The starting design was an 85-residue minibinder set against the mRNA interferase YafO from Pseudomonadaceae.

Target sequence: MQYAKILVTPEFMELPTWYELFVDFYNFKVCGDHPAYWGRDATLYQKPLGKVQLTDSPAVLQRWEKISDPFYRKVKISEGEHDLWLLYAYDALTNCYLMLNVFGPNAHEHPKFQAYVRELQDKIVQPWIKGRYGAAFEPPEDYEP

Starting binder: MKRAKISVRLRSLRSYRSARVSLFDNKLNREIKSVRVEKVEAGYETVDIPFEFEKPEPFYYARIEYTDKNGKKTVEPPRLVRIRE

A model of the two together, with the target as the first chain:
């Protein structure tokens, strides 16, 4: 049985913590290890996109420690300042994930989310699915953070 | 020569006769060390792998091979692991 591949883009690697996100995402999707500080993983309506709930709030993280099922680890409307989504795409034909960005704050209510997703789809995700996006790659094995 | 350890968490849905937990370099090319765990129970168990190195790598691979009661082997996907601080 072939393992999933985890790919990134140059834009994703501009995130200060992209390497830690990559390691955690790899272990999550390839090995089934849900990081303790990650929340709900869900598909978005706009296929083939998915999201993982993240947060930078110590209070939200303390609440999540008491929630054993990550599916219920969410943020409240009042916590919009700390509402972040790790965005990714999944291609079932190749069994590959593409890590895209961390979107937010105010991810659930962000007024520009739909326009942002349309741009991601047009410029990256749909070309990638069709094999026409050449900038997606597996991170270097000897990368040092 | 430096010493460290890497902790690997086994998450098993069933019991096994044993598990072999192997540590590899960051290219998944060279086995650095392995340890054997007897009588793996269903649930969680942490396995520590002490090892020596001259220069630490940013991550390593850990591979878990379970052996069931009949001797049948199951190999899980390799995990990315780091030196525990």
């Amino acid at each position: 049985m072939q393992y999933a591949k985890i790919l990134v883009t140059p834009e994703f690697m501009e995130l200060p913590t992209w390497y830690e996100l990559f390691v955690d995402f790899y272990n999550f999707k390839v090995c089934g290890d849900h990081p303790a500080y990650w929340g709900r993983d869900a598909t978005l309506y706009q296929k083939p996109l998915g999201k993982v709930q993240l947060t930078d709030s110590p209070a939200v993280l303390q609440r999540w420690e008491k929630i054993s099922d990550p599916f219920y680890r969410k943020v409240k409307i009042s916590e919009g300042e700390h509402d972040l989504w790790l965005l990714y795409a999944y291609d079932a034909l190749t069994n590959c994930y593409l890590m895209l960005n961390v979107f937010g704050p105010n991810a659930h209510e962000h007024p520009k989310f739909q326009a942002y997703v349309r741009e991601l789809q047009d410029k990256i995700v749909q070309p990638w699915i069709k094999g026409r996006y050449g900038a997606a790659f597996e991170p270097p094995e000897d990368y040092e953070p | 020569m430096k010493r460290a350890k890497i902790s690997v968490r086994l998450r098993s849905l069933r019991s096994y006769r044993s598990a072999r937990v192997s540590l590899f370099d960051n290219k998944l090319n060279r086995e650095i060390k392995s340890v054997r765990v007897e009588k793996v129970e269903a649930g969680y168990e942490t396995v520590d792998i002490p090892f020596e190195f001259e220069k630490p790598e940013p991550f390593y691979y850990a591979r878990i091979e379970y052996t069931d009661k009949n001797g049948k082997k199951t190999v899980e996907p390799p995990r990315l692991v780091r030196i525990r601080e």

Every structure and outcome here was computed, and no binding was measured.

The binder's stretch from P77 to L80, running from a loop into a strand, lay along a helical part of the target. P77 rested against target Y3 and V30, while P78 touched Y3 and made a backbone hydrogen bond to Y26. R79 met target C31 and formed a salt bridge with D33. L80 covered target V23 and Y26, with a backbone hydrogen bond to N27.

Elsewhere, binder R11 hydrogen-bonded to the backbone of target G32. Binder loop residues N26 and K27 met target E141, P58 lay against Y143 and E144, and F59 touched Y19 and E141. Each mutant was made from, and compared with, the best design at that point, called the parent sequence. All changes were in the binder.

## Mutant 1: K27H, P77R

The K27H and P77R mutant looked like a step backward in predicted binding. It had no reliable placement on the target, so its new contacts were unknown. A long, charged arginine may have suited target Y3 and V30 less than a compact proline did, but K27H also altered the side chain beside target E141.

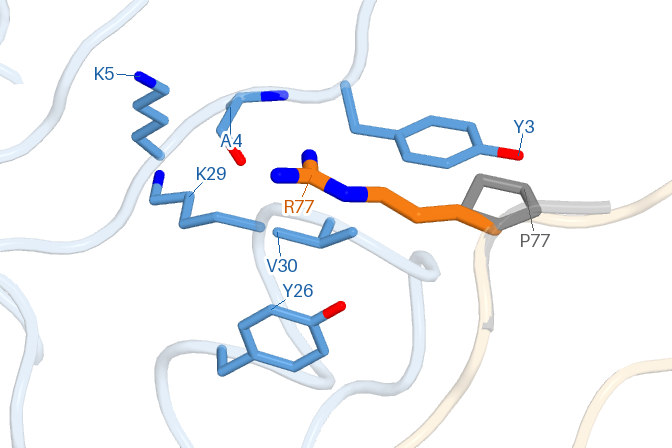
P77R laid onto the parent's pose near target Y3, Y26 and V30, with the old side chain gray, the new one orange and target residues blue. Throughout, dashed lines are the polar contacts of just the one model drawn; the discussion ignores those that don't recur across predictions.

## Mutant 2: P77F, R79Y

Against the parent sequence, P77F with R79Y likely lost on predicted binding. The modelled complex was uncertain. Phenylalanine added bulk where proline had met target Y3 and V30, and tyrosine removed the charge that had paired with target D33. Either could have been responsible.

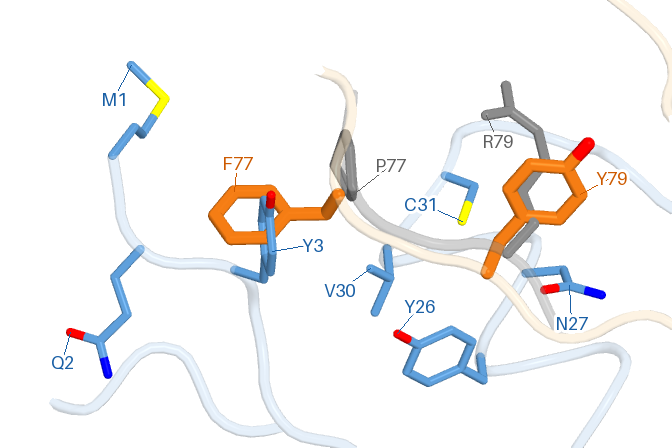
P77F and R79Y overlaid on the parent's pose, with target Y3, Y26, V30 and C31.

## Mutant 3: L13P, N26R, K27R, F59W

For L13P, N26R, K27R and F59W together, the computed consequence for complex formation was a gain. R26 kept the hydrogen bond to the backbone of target E141, while R27 traded lysine's contact with E141 for a salt bridge to D142. W59 stayed on target Y19 without the E141 contact, and unchanged binder Y61 came against target Y26. Loop position 13 had no lasting contact before or after.

The arginines plausibly suited the target's acidic tail, although no single change could be credited. All four were carried forward.

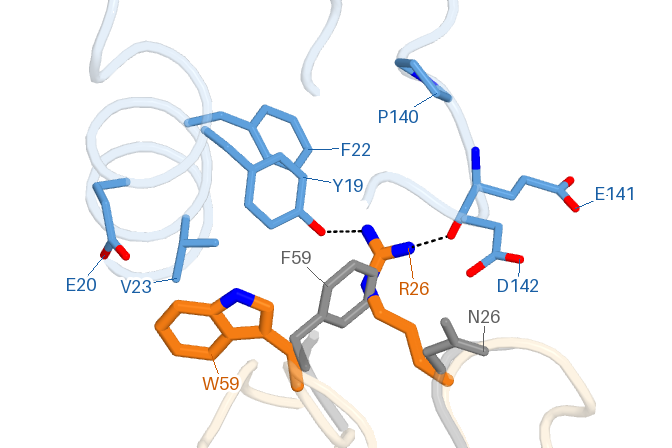
N26R and F59W with target Y19, F22, V23, E141 and D142.

## Mutant 4: R79Y

In the predictions, R79Y appeared to compromise binding. No dependable pose emerged. Arginine had both touched target C31 and paired with D33, and a neutral tyrosine could not form that salt bridge. Because the change came alone, it suggested that this strand position benefited from arginine's charge or flexible reach.

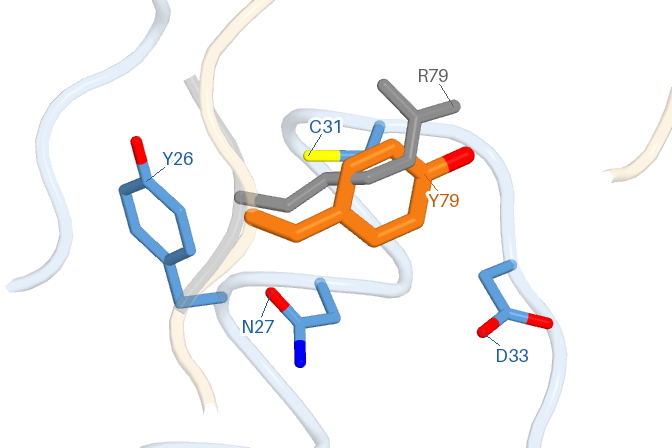
R79Y with target N27, C31 and D33.

## Mutant 5: R11L, W59M, Y61N, R82K

The R11L, W59M, Y61N and R82K changes seemed to hurt predicted binding badly. The binder could no longer be placed with confidence. In the parent sequence, strand residue R11 had bonded to the backbone of target C31 and paired with D33, W59 and Y61 had met target Y19 and Y26, and loop residue R82 had paired with target E20. Removing a charge and two aromatic rings probably weakened several patches at once.

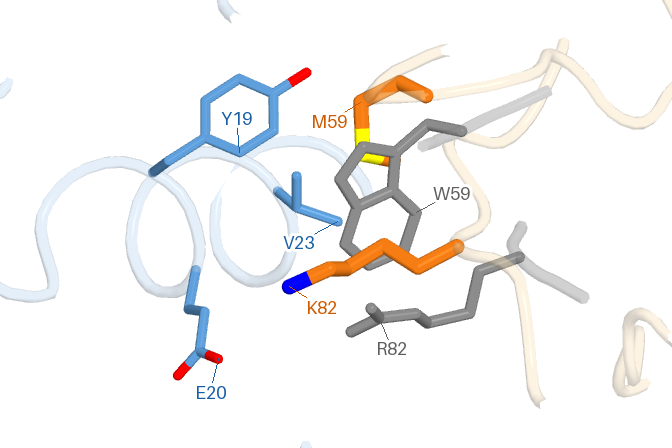
W59M and R82K with target Y19, E20 and V23.

## Mutant 6: R27D, P58L, W59F, R82K

Honestly, the R27D, P58L, W59F and R82K mutant looked like a long step backward in modelled binding. Its position on the target was unresolved. R27D put a negative charge where arginine had paired with target D142, making repulsion a reasonable suspect. However, the other changes altered the side chains that had grazed target Y143, rested on Y19 and paired with E20, so the cause was not isolated.

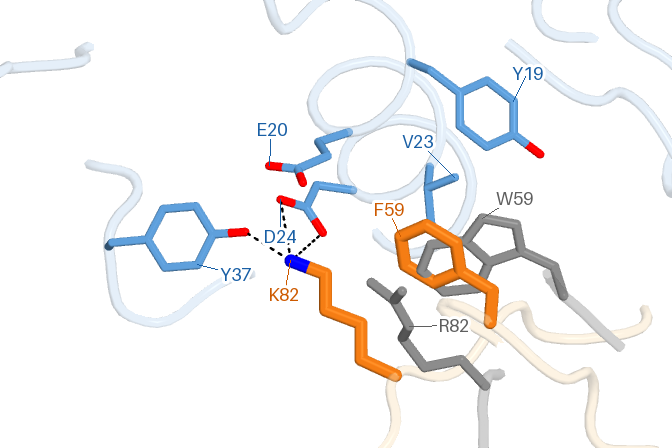
W59F and R82K with target Y19, E20, V23 and D24.

## Mutant 7: P77A, P78Q

Compared with the parent sequence, P77A with P78Q likely lost heavily on predicted binding. The prediction gave no trustworthy arrangement. Both prolines had lain against target Y3, with P77 also reaching V30. Their rings may have supplied a nonpolar surface while holding the loop in shape for the backbone bond to target Y26, and both replacements were more flexible.

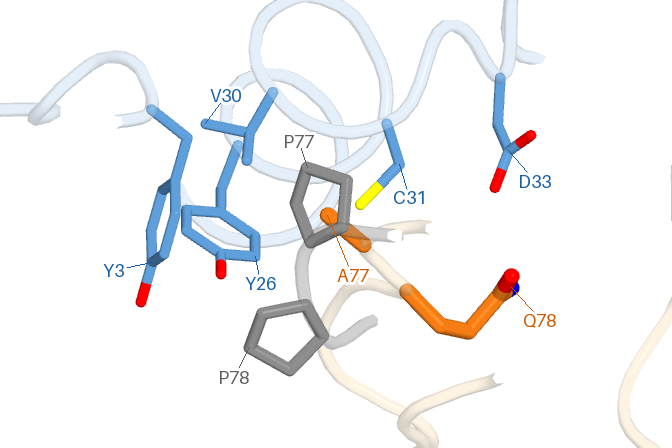
P77A and P78Q placed on the parent's pose, with target Y3, Y26 and V30.

## Mutant 8: R26E, P78Q, R79V, L80Q

The expected effect of R26E, P78Q, R79V and L80Q on complex formation was a large loss. New contacts could not be read from the uncertain model. R26E placed an acid where arginine had bonded to the backbone of target E141. The other changes removed the proline on target Y3, the partner of D33 and the leucine over V23 and Y26, leaving several plausible causes.

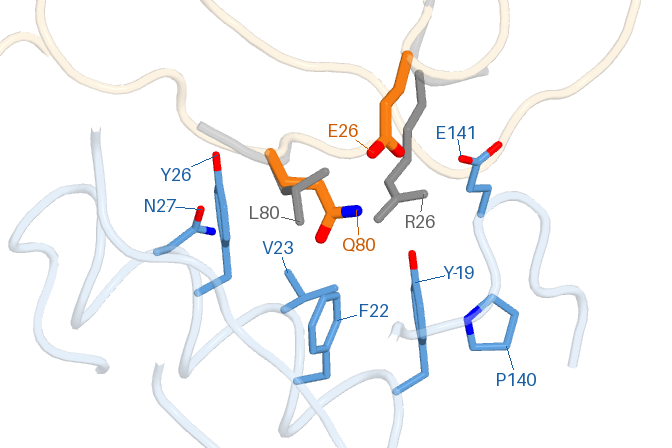
R26E and L80Q laid onto the parent's pose, with target V23, Y26, N27 and E141.

## Mutant 9: L80E

As modelled, L80E appeared to compromise binding severely. The mutant found no convincing seat on the target. Leucine had fitted against target V23 and Y26, beside the backbone bond to N27. Burying a charged carboxylate on such a nonpolar surface is costly because it must shed water, which probably explained why this one change mattered so much.

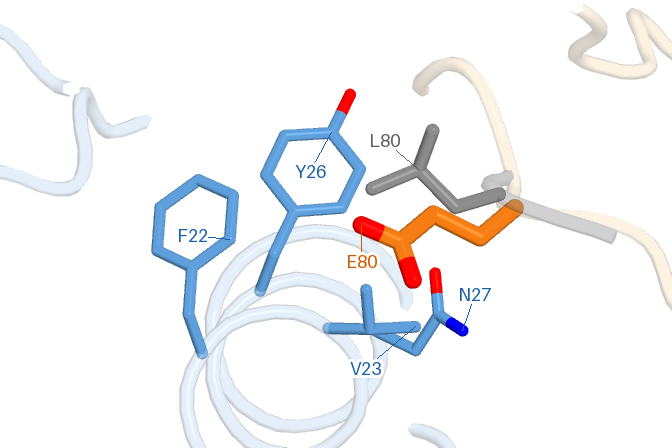
L80E overlaid on the parent's pose, with target F22, V23, Y26 and N27.

## Mutant 10: P77V, P78F

The P77V and P78F changes seemed to do great harm to predicted binding. The pose was again unreliable. Both replacements were nonpolar, so hydrophobicity alone apparently could not stand in for the prolines against target Y3 and V30. Their shape or backbone constraint may have mattered too.

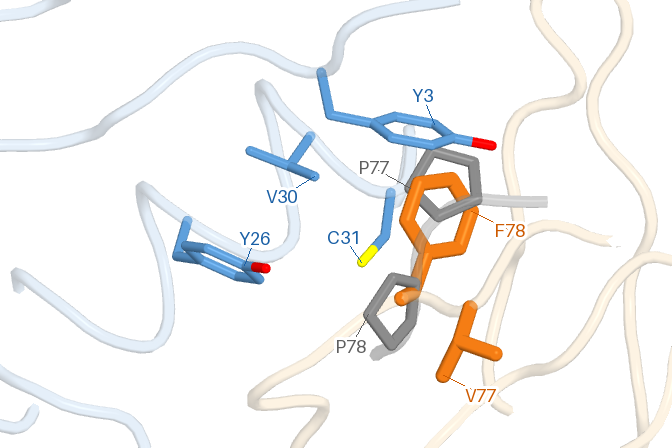
P77V and P78F with target Y3, Y26, V30 and C31.

## Mutant 11: P78M, R82K

The P78M and R82K mutant looked like a setback for computed binding. M78 kept the backbone bond to target Y26 but lost the contact with Y3. K82, though still positive, did not keep arginine's salt bridge to target E20 or find another stable partner. Binder Y61 also left target Y26, while P58 picked up target E144. The losses presumably outweighed that addition, but could not be divided between the changes.

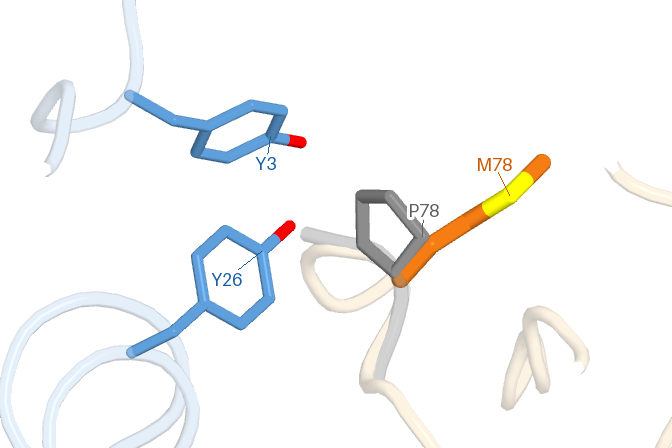
P78M with target Y3 and Y26.

## Mutant 12: L28G, R82M

Against the parent sequence, L28G with R82M likely won on predicted binding. M82 gave up the salt bridge to target E20 and instead lay against Y19, E20 and V23. A flexible nonpolar side chain may have suited this helical surface better than a charged one. Loop position 28 made no persistent target contact in either form, though glycine could have helped by altering the loop. Both changes were kept.

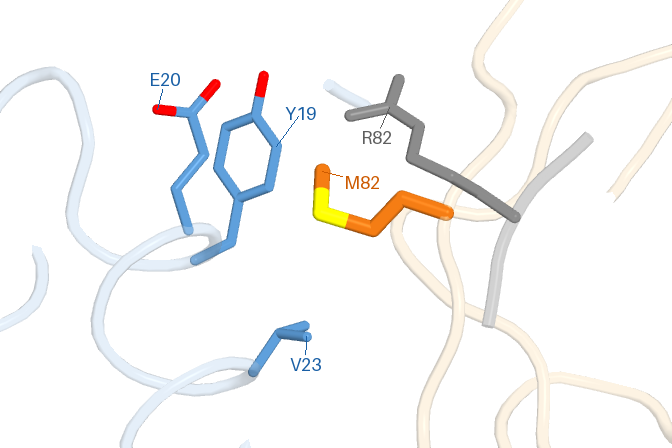
R82M with target Y19, E20 and V23.

## Mutant 13: E41K, Y44H

For E41K and Y44H, the predicted result for complex formation was a gain. Neither loop position 41 nor strand position 44 consistently touched the target, before or after, so the contacts did not explain it. Both changes joined the parent sequence.

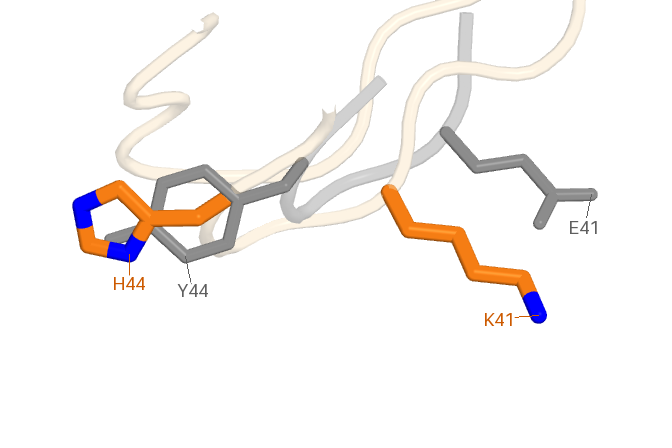
E41K and Y44H, with no target residue near enough to be drawn.

## Mutant 14: P78F

In the calculation, P78F appeared to weaken binding sharply. Like methionine earlier, phenylalanine kept the backbone bond to target Y26 and lost the contact with Y3. Binder W59 also lost a contact it had by then made with target P139, while R26 gained one with target Y143. This single change pointed to the fit of the proline ring against target Y3 as important in its own right.

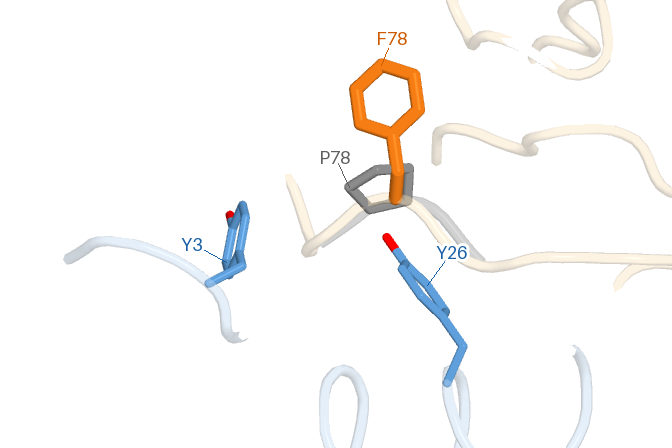
P78F with target Y3 and Y26.

## Mutant 15: Y61V

The Y61V change seemed to help predicted binding greatly. Tyrosine at this strand position had only brushed target Y26, and valine only grazed P145. The larger differences lay elsewhere: binder R26 gained a salt bridge to target D142, R27 settled against D142, and P58 met E141. Binder W59 lost target W18 and P139, and M82 lost Y19.

The smaller, strand-favoring valine may have let the binder's loops sit better against the acidic tail, which would make the benefit indirect. The change was carried forward.

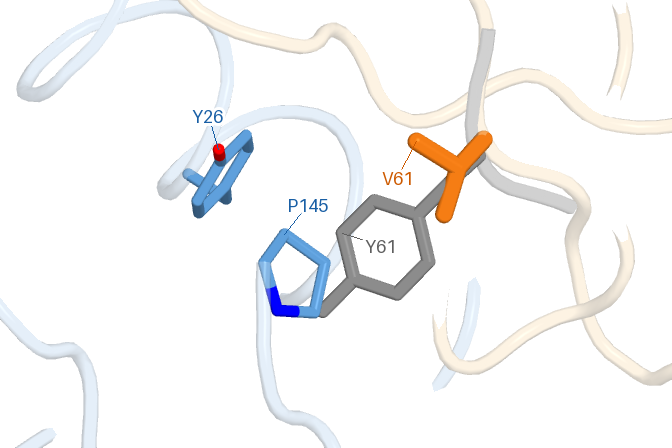
Y61V with target Y26 and P145.

## Mutant 16: P78K, L80D

The P78K and L80D mutant looked like a major step backward in expected binding. No credible pose remained. In the parent sequence, P78 had touched target Y3 and P145, and L80 had nestled among F22, V23, Y26 and P145. Charges were probably ill suited to this nonpolar patch, in keeping with L80E, although the two changes were not separated.

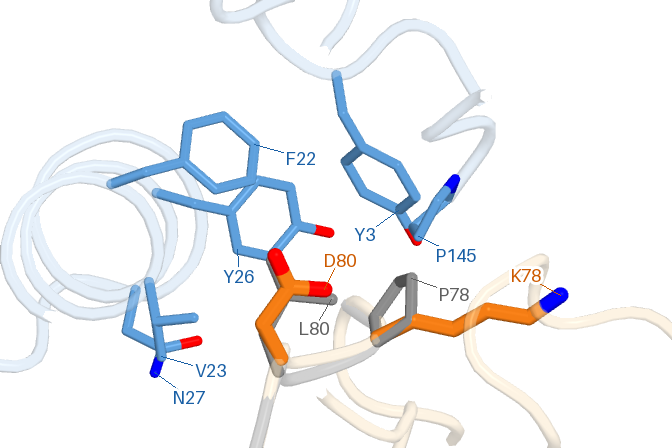
P78K and L80D placed on the parent's pose, with target Y3, F22, V23, Y26 and P145.

## The best design and what the target favored

The best design came from mutant 15 and carried L13P, N26R, K27R, L28G, E41K, Y44H, F59W, Y61V and R82M. It had a confidently modelled interface and was predicted to bind far better than the start.

Final binder: MKRAKISVRLRSPRSYRSARVSLFDRRGNREIKSVRVEKVKAGHETVDIPFEFEKPEPWYVARIEYTDKNGKKTVEPPRLVMIRE

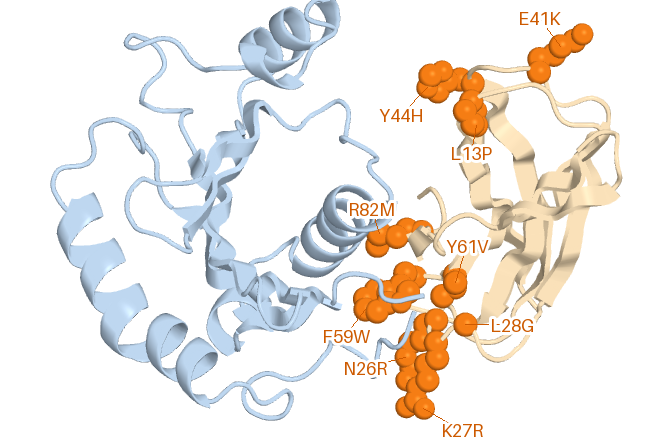
The whole final complex, with the target pale blue, the binder pale orange and side chains that differ from the start as orange spheres.

The predictions favored keeping the binder's central stretch intact: proline at 78 against target Y3, arginine at 79 paired with D33, and leucine at 80 among F22, V23, Y26 and P145. Single changes supported each of these. Proline at 77, on target Y3, and arginine at 11, paired with D33, also stayed, but were only ever replaced alongside other changes.

Around that core, the favored designs had arginines at binder 26 and 27 facing target E141 and D142, tryptophan at 59 over target Y19, F22 and V23, and methionine at 82 against target E20 and V23. These arrived in groups, so their individual worth remained uncertain. The only isolated gain was the smaller valine in place of tyrosine at binder 61.

The predictions argued against a charge at binder 80, a bulky replacement for P78 and the loss of the salt bridge from R79. More tentatively, they disfavored acids at binder 26 or 27, opposite the target's acidic tail.